Mutating a minibinder against a MerR family transcriptional regulator

The target, a MerR family regulator from Alphaproteobacteria (possibly one domain of it): MGDECAIGEVARRTGLKVPTIRYYEQIGLLPPLPRSEGNRRCYRDSDIRRLVFVRHARELGFEVDAIRTLLELQDQPEDSCREIDALVGEHIEAVDSKIQRLVALRGELQHILACCKGGRVAECRVIESMCNCEAQPKLKRFVRDTAQRH

The starting design, a 94-residue minibinder: SPGSLKERFRRLRNRILNGLRSGRMTIRDAIRAIRSFLNSVAADPNVTEEEVEDFVDGLVDLVDEIIENFKVSRDELRQLHKLIGAAVEILDSF

Predicted starting complex, target first:
Amino acid sequence: MGDECAIGEVARRTGLKVPTIRYYEQIGLLPPLPRSEGNRRCYRDSDIRRLVFVRHARELGFEVDAIRTLLELQDQPEDSCREIDALVGEHIEAVDSKIQRLVALRGELQHILACCKGGRVAECRVIESMCNCEAQPKLKRFVRDTAQRH
Amino acid sequence: SPGSLKERFRRLRNRILNGLRSGRMTIRDAIRAIRSFLNSVAADPNVTEEEVEDFVDGLVDLVDEIIENFKVSRDELRQLHKLIGAAVEILDSF
């Protein structure tokens, strides 16, 4: 069932852009690839599955170094899952932190909206206040803390 | 720097390779120049996805050429790979 294909077909099957695949190969997320008679890279089904894994992990917000560690751990199926669990747990905590910051941002926007009910934009102090955030330390500090916690 | 993204990158690539070949530029200088260019691409609201895709592909080629033709330390290699990663992040933002 193994199937060899060129990088253009790999891009189509994985949903990755060609330069992204080349990047992942260059940084060693794929094992060494055999070359065809044209000195072209030959991608196997296992390579495509690995690239799909990498894409999905990136979509979940994992950084490349974490993905490398996950791939290395999966290549050792006899090893304990404890290190994988720790990596995922750390990532969940990072995601939870982002959620809390977004919840706070939503609350700030809802409060701002409530202060400017139905008025004209020219008469709405919300937009004027946002434009002059540097002159209002309390508002500036709140906006800065929420936006800069990343 | 005037011109399309493609023209701007071509000038950067030529400057880096000529500088490295002549010895006027170090690998660290090349890394600094590429990082500055990436910042300008990230800040440019007018670049298209297709232009950025071509740029990232060209950046991968440039880094491959540097690694193949010049002595690159382990730390310099890591930095070059991080620059490609940053370019891929710009592409993924579309």
């Amino acid at each position: 069932m193994g199937d060899e294909c060129a990088i253009g077909e790999v891009a189509r099957r994985t949903g990755l852009k060609v330069p992204t695949i080349r990047y992942y190969e260059q940084i060693g997320l794929l094992p060494p690839l055999p070359r065809s008679e044209g000195n072209r890279r030959c991608y196997r089904d296992s390579d495509i599955r690995r690239l799909v894994f990498v894409r999905h992990a990136r979509e979940l917000g994992f950084e490349v170094d974490a993905i490398r560690t996950l791939l290395e751990l999966q290549d050792q199926p006899e090893d304990s899952c404890r290190e994988i669990d720790a990596l995922v747990g750390e990532h969940i905590e990072a995601v939870d932190s982002k959620i809390q910051r977004l919840v706070a941002l939503r609350g700030e926007l809802q409060h701002i909206l409530a202060c400017c009910k139905g008025g004209r934009v020219a008469e709405c102090r919300v937009i004027e206040s946002m434009c002059n955030c540097e002159a209002q330390p309390k508002l500036k500090r709140f906006v800065r803390d929420t936006a800069q916690r990343h | 720097s005037p011109g399309s993204l493609k023209e701007r990158f071509r000038r950067l690539r030529n400057r880096i390779l000529n500088g490295l070949r002549s010895g006027r530029m170090t690998i660290r200088d090349a890394i600094r120049a590429i990082r500055s260019f990436l910042n300008s691409v990230a800040a440019d609201p007018n670049v298209t996805e297709e232009e950025v895709e071509d740029f990232v592909d060209g950046l991968v080629d440039l880094v491959d050429e540097i690694i193949e033709n010049f002595k690159v330390s382990r730390d310099e290699l890591r930095q070059l790979h991080k620059l490609i990663g940053a370019a891929v992040e710009i592409l993924d933002s579309f």

The site is mostly helical: target P19, Y23 and I27 offer nonpolar surface beside polar T20 and Q26 and positively charged K17 and R22. The binder meets it with helices 3 and 4, and every mutation is in the binder. All structures and outcomes here come from computation, and none has been measured.

What happens with V to I at position 56, D to Y at position 57 and G to I at position 85?

Prediction: The modelled interaction gets much weaker. In the starting binder, V56 rests on target P19, D57 forms a salt bridge and a backbone hydrogen bond with target R22, and G85 grazes target Y23. The candidate has no reliable placement, so crowding by the larger side chains is only a guess.

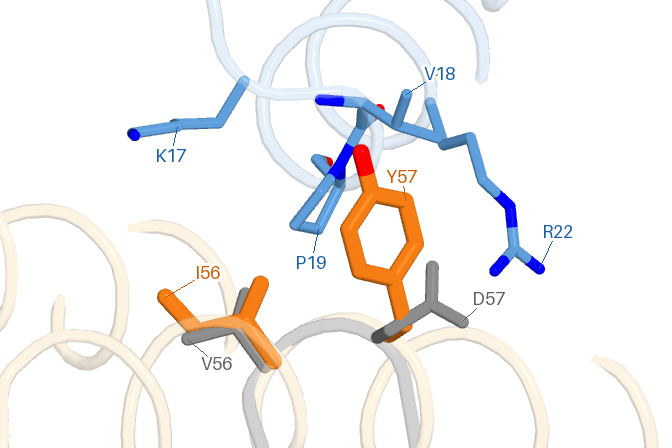
D to Y at position 57 and V to I at position 56, overlaid on the earlier pose near target P19 and R22, with old side chains gray, new ones orange and target residues blue. Here and below, any dashes link polar atoms that lie close in one sampled model; only those that persist from model to model count as bonds in the text.

What about D to V at position 57, I to L at position 67 and D to N at position 92?

Prediction: Affinity is expected to fall sharply. Valine cannot keep the salt bridge to target R22, while binder I67 and D92 have only marginal contacts to lose. No dependable complex emerges to show the cause.

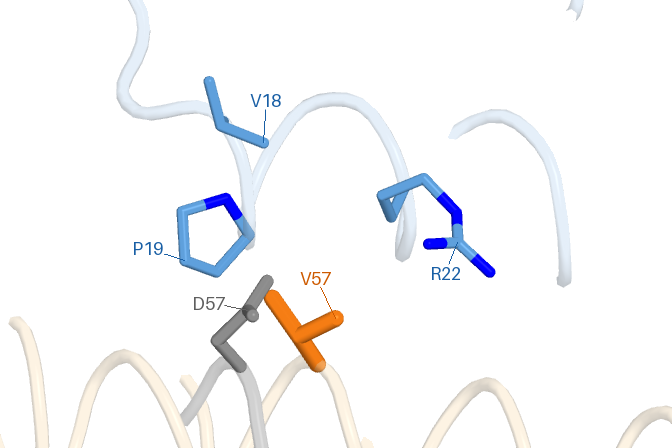
D to V at position 57, beside target V18, P19 and R22.

How does the binder fare with D to L at position 57, I to F at position 67 and I to L at position 84?

Prediction: Predicted binding is about unchanged, and the start remains the working design. Binder L57 lies against target P19 and R22, L84 keeps the contact with target Y23, and F67 finds no lasting partner. New packing, which also involves binder V63 and L91, may offset the lost salt bridge.

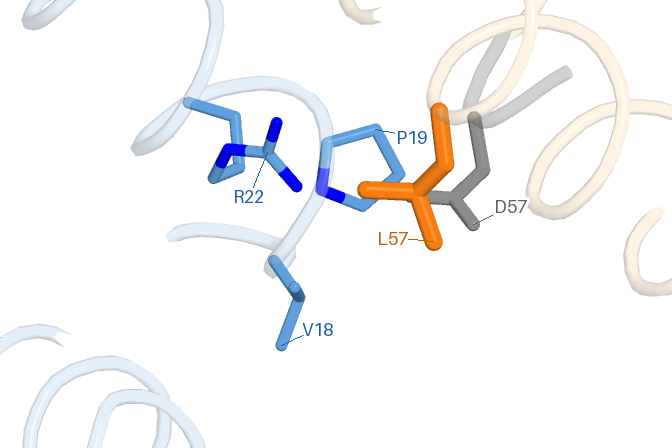
D to L at position 57, beside target V18, P19 and R22.

What follows from V to K at position 60, I to L at position 84 and G to K at position 85?

Prediction: Predicted binding is greatly reduced, and the binder's placement becomes uncertain. Binder V60 originally sits against target R22, so a lysine there may bring like charges together, though the mutations are not tested separately.

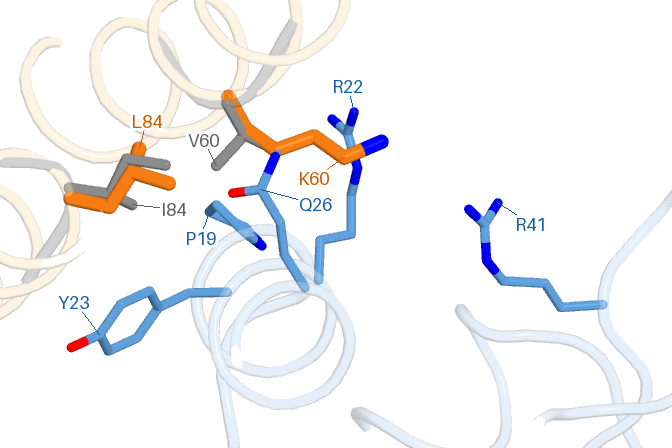
V to K at position 60 and I to L at position 84, overlaid on the earlier pose near target R22, Y23 and Q26.

What comes of D to L at position 57, D to K at position 64 and L to T at position 77?

Prediction: The modelled interaction holds roughly level, and the mutations are not kept. Binder L57 contacts target V18, P19 and R22, while T77 stays out of the interface. Position 64 loses its hydrogen bond to target Q26 and puts a positive charge near target R35 and R41. Binder H81 gains a hydrogen bond to that glutamine, perhaps compensating.

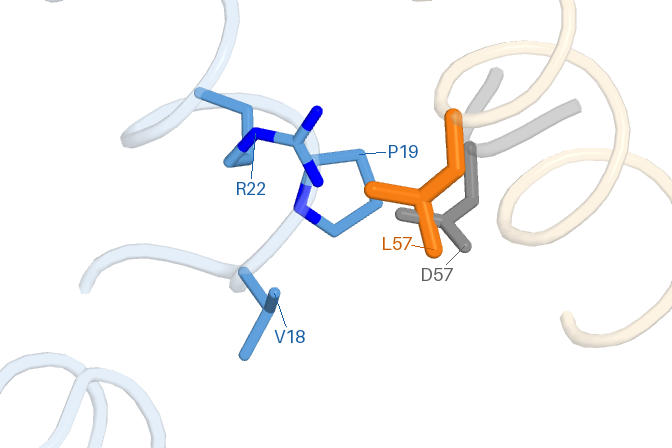
D to L at position 57, with target V18, P19 and R22.

What is the effect of D to L at position 57, V to I at position 60, I to L at position 84 and L to Q at position 91?

Prediction: This set is expected to enhance affinity, and it becomes the working design. Binder L57 trades its salt bridge for packing on target P19 and R22. Position 60 extends its reach from target R22 to Y23, and position 84 from target Y23 to Q26. Binder Q91 still touches target K17, adding contact with P19 and a hydrogen bond to T20.

A closer fit plausibly outweighs the lost contacts of binder V88 with target T20 and binder E89 with target R58. Both new leucines appear in an earlier neutral candidate, which points toward positions 60 and 91 without isolating either.

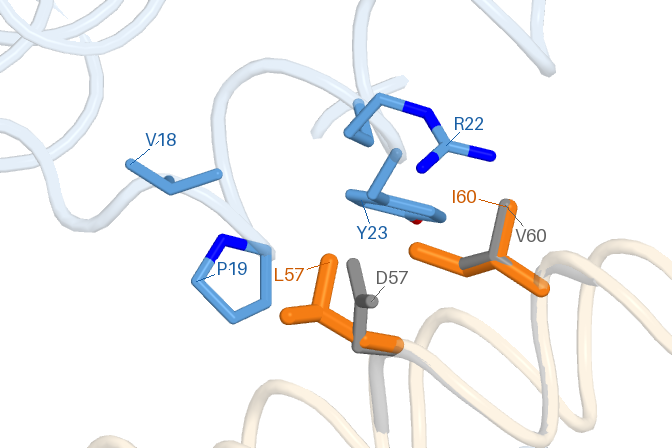
V to I at position 60 and D to L at position 57 near target P19, R22 and Y23, with the old binder overlaid on the new pose.

What happens with D to S at position 64, E to K at position 68 and L to T at position 77?

Prediction: The modelled interaction gets stronger, and all three mutations join the working design. Binder S64 gives up the aspartate's hydrogen bond to target Q26, while positions 68 and 77 have no stable contact before or after. Target Q26 now nestles against binder I60 and H81 and hydrogen bonds to the histidine. The small serine may let it settle there, but no single mutation can be credited.

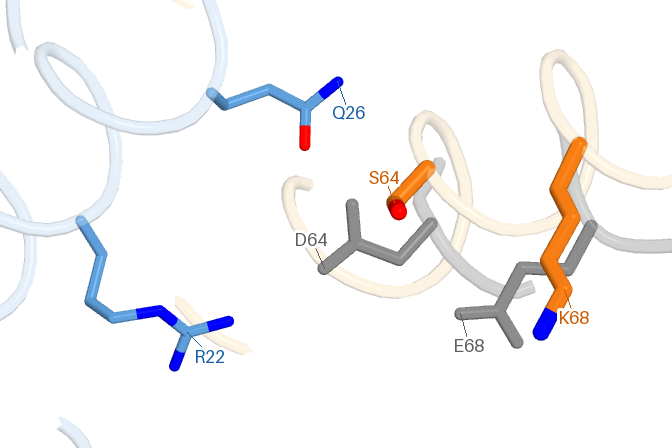
D to S at position 64 and E to K at position 68, with target R22 and Q26.

What about I to S at position 60, K to N at position 82, L to V at position 84 and V to Y at position 88?

Prediction: Expected affinity drops steeply, with no trustworthy arrangement of the complex. Binder I60, L84 and V88 all touch target Y23 in the working design, whereas K82 has no steady partner. Shrinking two of the side chains around that ring and enlarging the third probably spoils the fit.

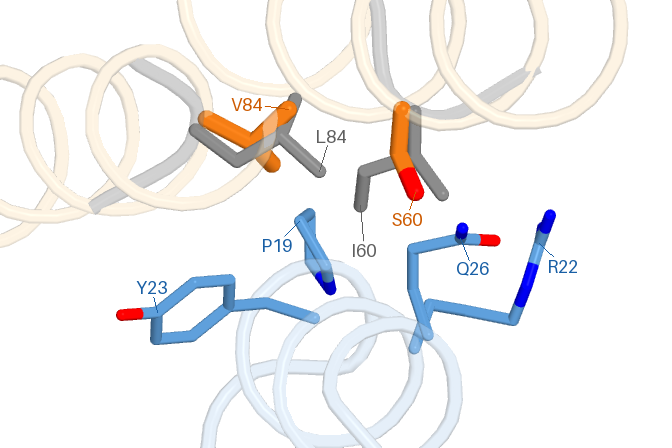
I to S at position 60 and L to V at position 84, overlaid on the earlier pose near target R22, Y23 and Q26.

How do H to Y at position 81, K to N at position 82, G to W at position 85 and E to Y at position 89 play out?

Prediction: The modelled interaction is far weaker. Binder Y81 makes backbone-mediated hydrogen bonds with target Y23 and Q26, W85 reaches target Y23, R58 and V64, and N82 and Y89 stay free. However, the binder shifts and its L84 leaves target Q26. The large rings may win their contacts by displacing a better arrangement.

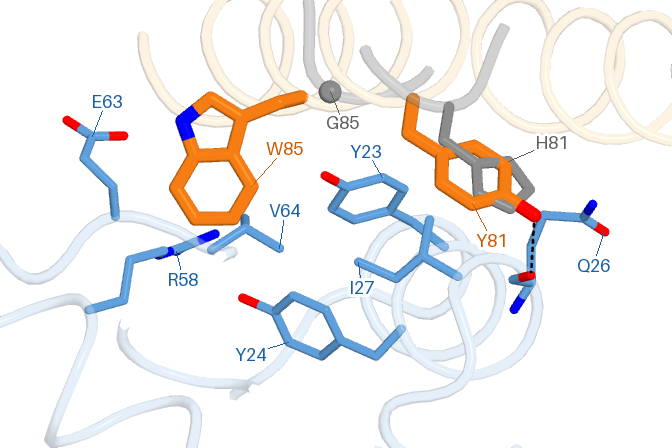
H to Y at position 81 and G to W at position 85, among target Y23, Q26, I27, R58 and V64.

What results from E to Q at position 49, H to V at position 81, V to I at position 88 and E to Y at position 89?

Prediction: These mutations are expected to reduce affinity greatly. Binder positions 49 and 53 lose their salt bridges to target K17, and V81 cannot replace the histidine's hydrogen bond to target Q26. Binder Y89 has no stable contact. Binder I88 reaches target T20 and binder D92 pairs with target K17, apparently too little to compensate.

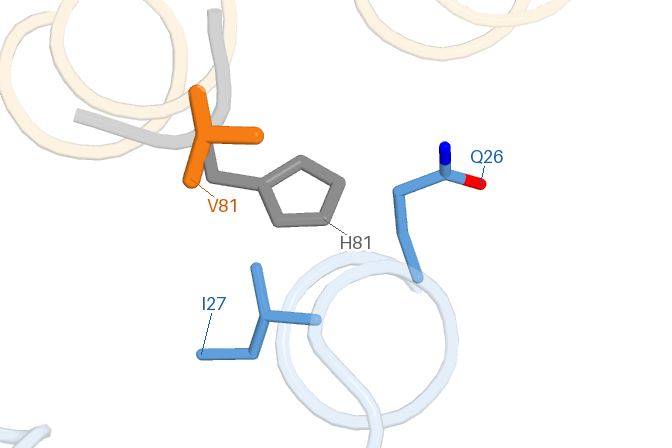
H to V at position 81, beside target Q26 and I27.

What if the candidate carries E to K at position 53, L to G at position 57, I to V at position 60 and D to F at position 61?

Prediction: Predicted binding is much reduced. Binder K53 and F61 forfeit the salt bridges to target K17 and R22, and G57 has no side chain to cover target P19. Binder V60 still packs, but H81 and L84 lose target Q26. Poorer charge pairing and lost packing likely both contribute.

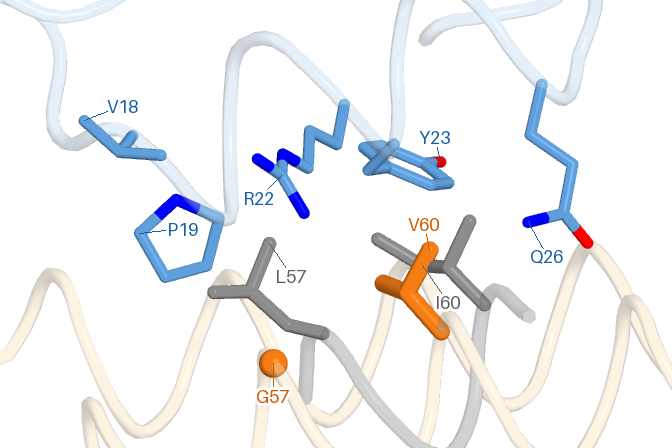
I to V at position 60 and L to G at position 57, with target P19, R22, Y23 and Q26.

Where do E to D at position 53, L to F at position 57, S to F at position 64 and D to T at position 92 lead?

Prediction: The modelled interaction weakens severely, leaving no credible placement. A shorter acid may struggle to reach target K17, and the phenylalanines may crowd target P19, R22 and Q26, but there are no new contacts to check this against.

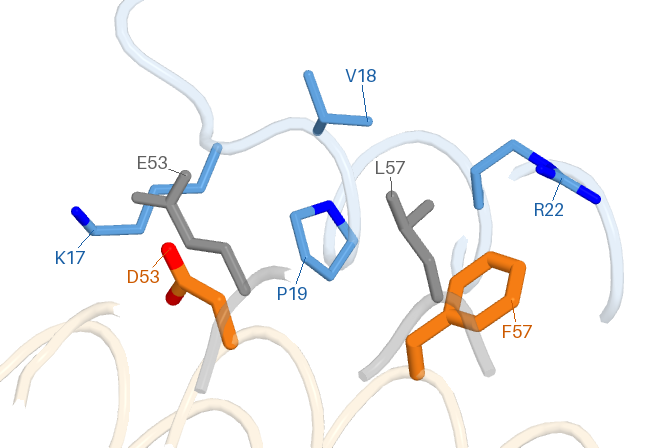
L to F at position 57 and E to D at position 53, near target K17, P19 and R22.

What do E to A at position 49, E to N at position 53, G to A at position 85 and E to Q at position 89 do?

Prediction: Predicted binding is reduced. Binder N53 still touches target P19, and A85 gains contact with target Y23. However, both acids that pair with target K17 are gone, and binder H81 loses target Q26. These losses seem to outweigh the added packing.

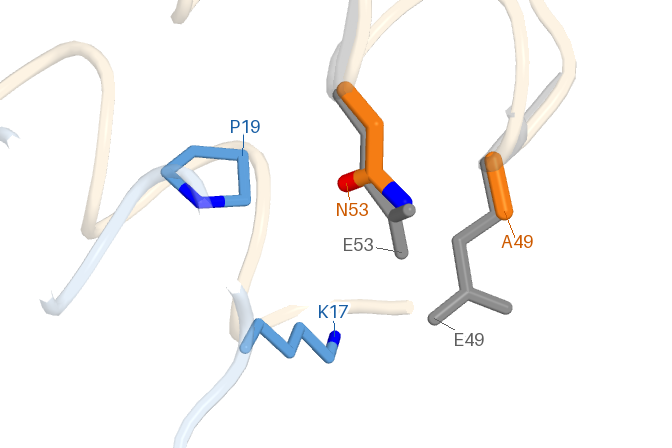
E to N at position 53 and E to A at position 49 near target K17 and P19, with the old binder overlaid on the new pose.

How about E to K at position 49, K to Y at position 82 and L to E at position 84?

Prediction: The modelled interaction gets weaker. Binder E84 keeps the leucine's contacts and hydrogen bonds to target Q26, but binder H81 loses its own bond there. Position 82 stays free. Neither binder K49 nor E53 now pairs with target K17, so the charge reversal is a plausible cost.

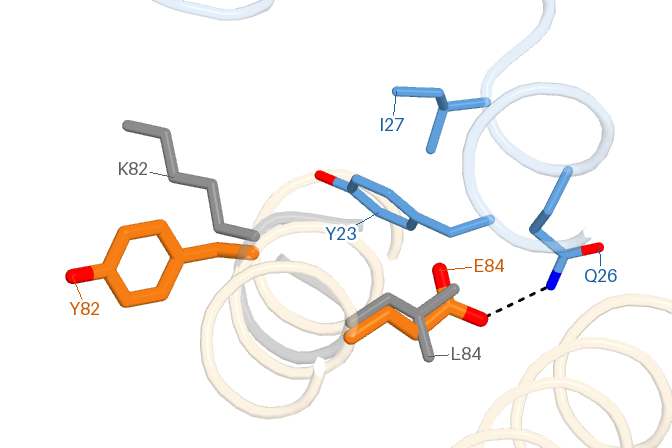
L to E at position 84 and K to Y at position 82, with target Y23, Q26 and I27.

What happens with S to N at position 64, L to E at position 84, E to D at position 89 and Q to L at position 91?

Prediction: The combination is expected to reduce affinity. Binder L91 swaps the hydrogen bond to target T20 for a backbone one to target K17, D89 pairs with target R58, and N64 only brushes target Q26. Binder E84 again bonds to that glutamine in place of H81, and binder E53 again loses its salt bridge. The repeat suggests that an acid suits position 84 poorly, without proving it.

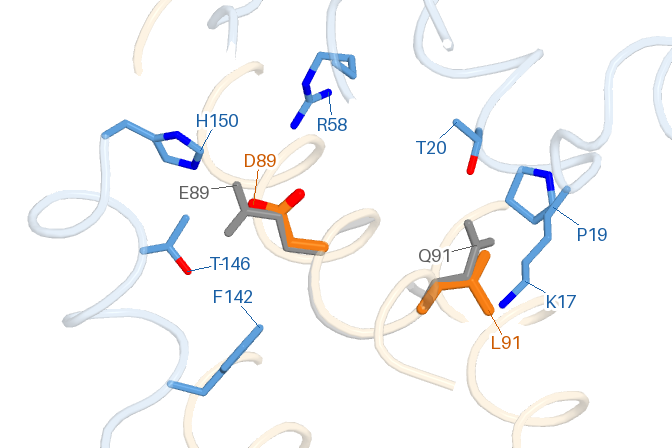
Q to L at position 91 and E to D at position 89 near target K17, T20 and R58, with the old binder overlaid on the new pose.

The best design combines the sixth and seventh candidates, carrying L57, I60, S64, K68, T77, L84 and Q91. Its predicted binding is far better than the start's, and its interface is modelled with confidence.

Its sequence: SPGSLKERFRRLRNRILNGLRSGRMTIRDAIRAIRSFLNSVAADPNVTEEEVEDFVLGLIDLVSEIIKNFKVSRDETRQLHKLLGAAVEIQDSF

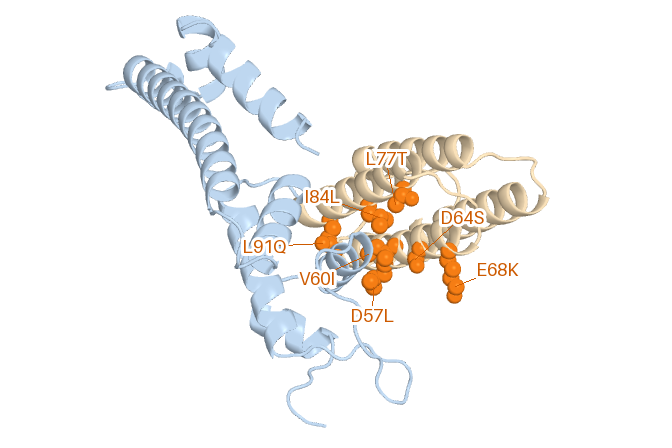
The final complex, with the target pale blue, the binder pale orange and side chains that differ from the start as orange spheres.

What does this target want from a binder? The predictions favor medium-sized nonpolar side chains at the center: binder V56 and L57 over target P19, and binder I60, L84 and V88 around target Y23. They favor acids alongside, with binder E49 and E53 facing target K17 and binder D61 facing target R22. Hydrogen bonds from binder H81 to target Q26 and from binder Q91 to target T20 complete the interface.

Although mutations are only compared in groups, the predictions disfavor removing those acids, replacing binder H81, shrinking or charging the central side chains, and putting bulk at position 85. New contacts appear to count for little when they displace this arrangement.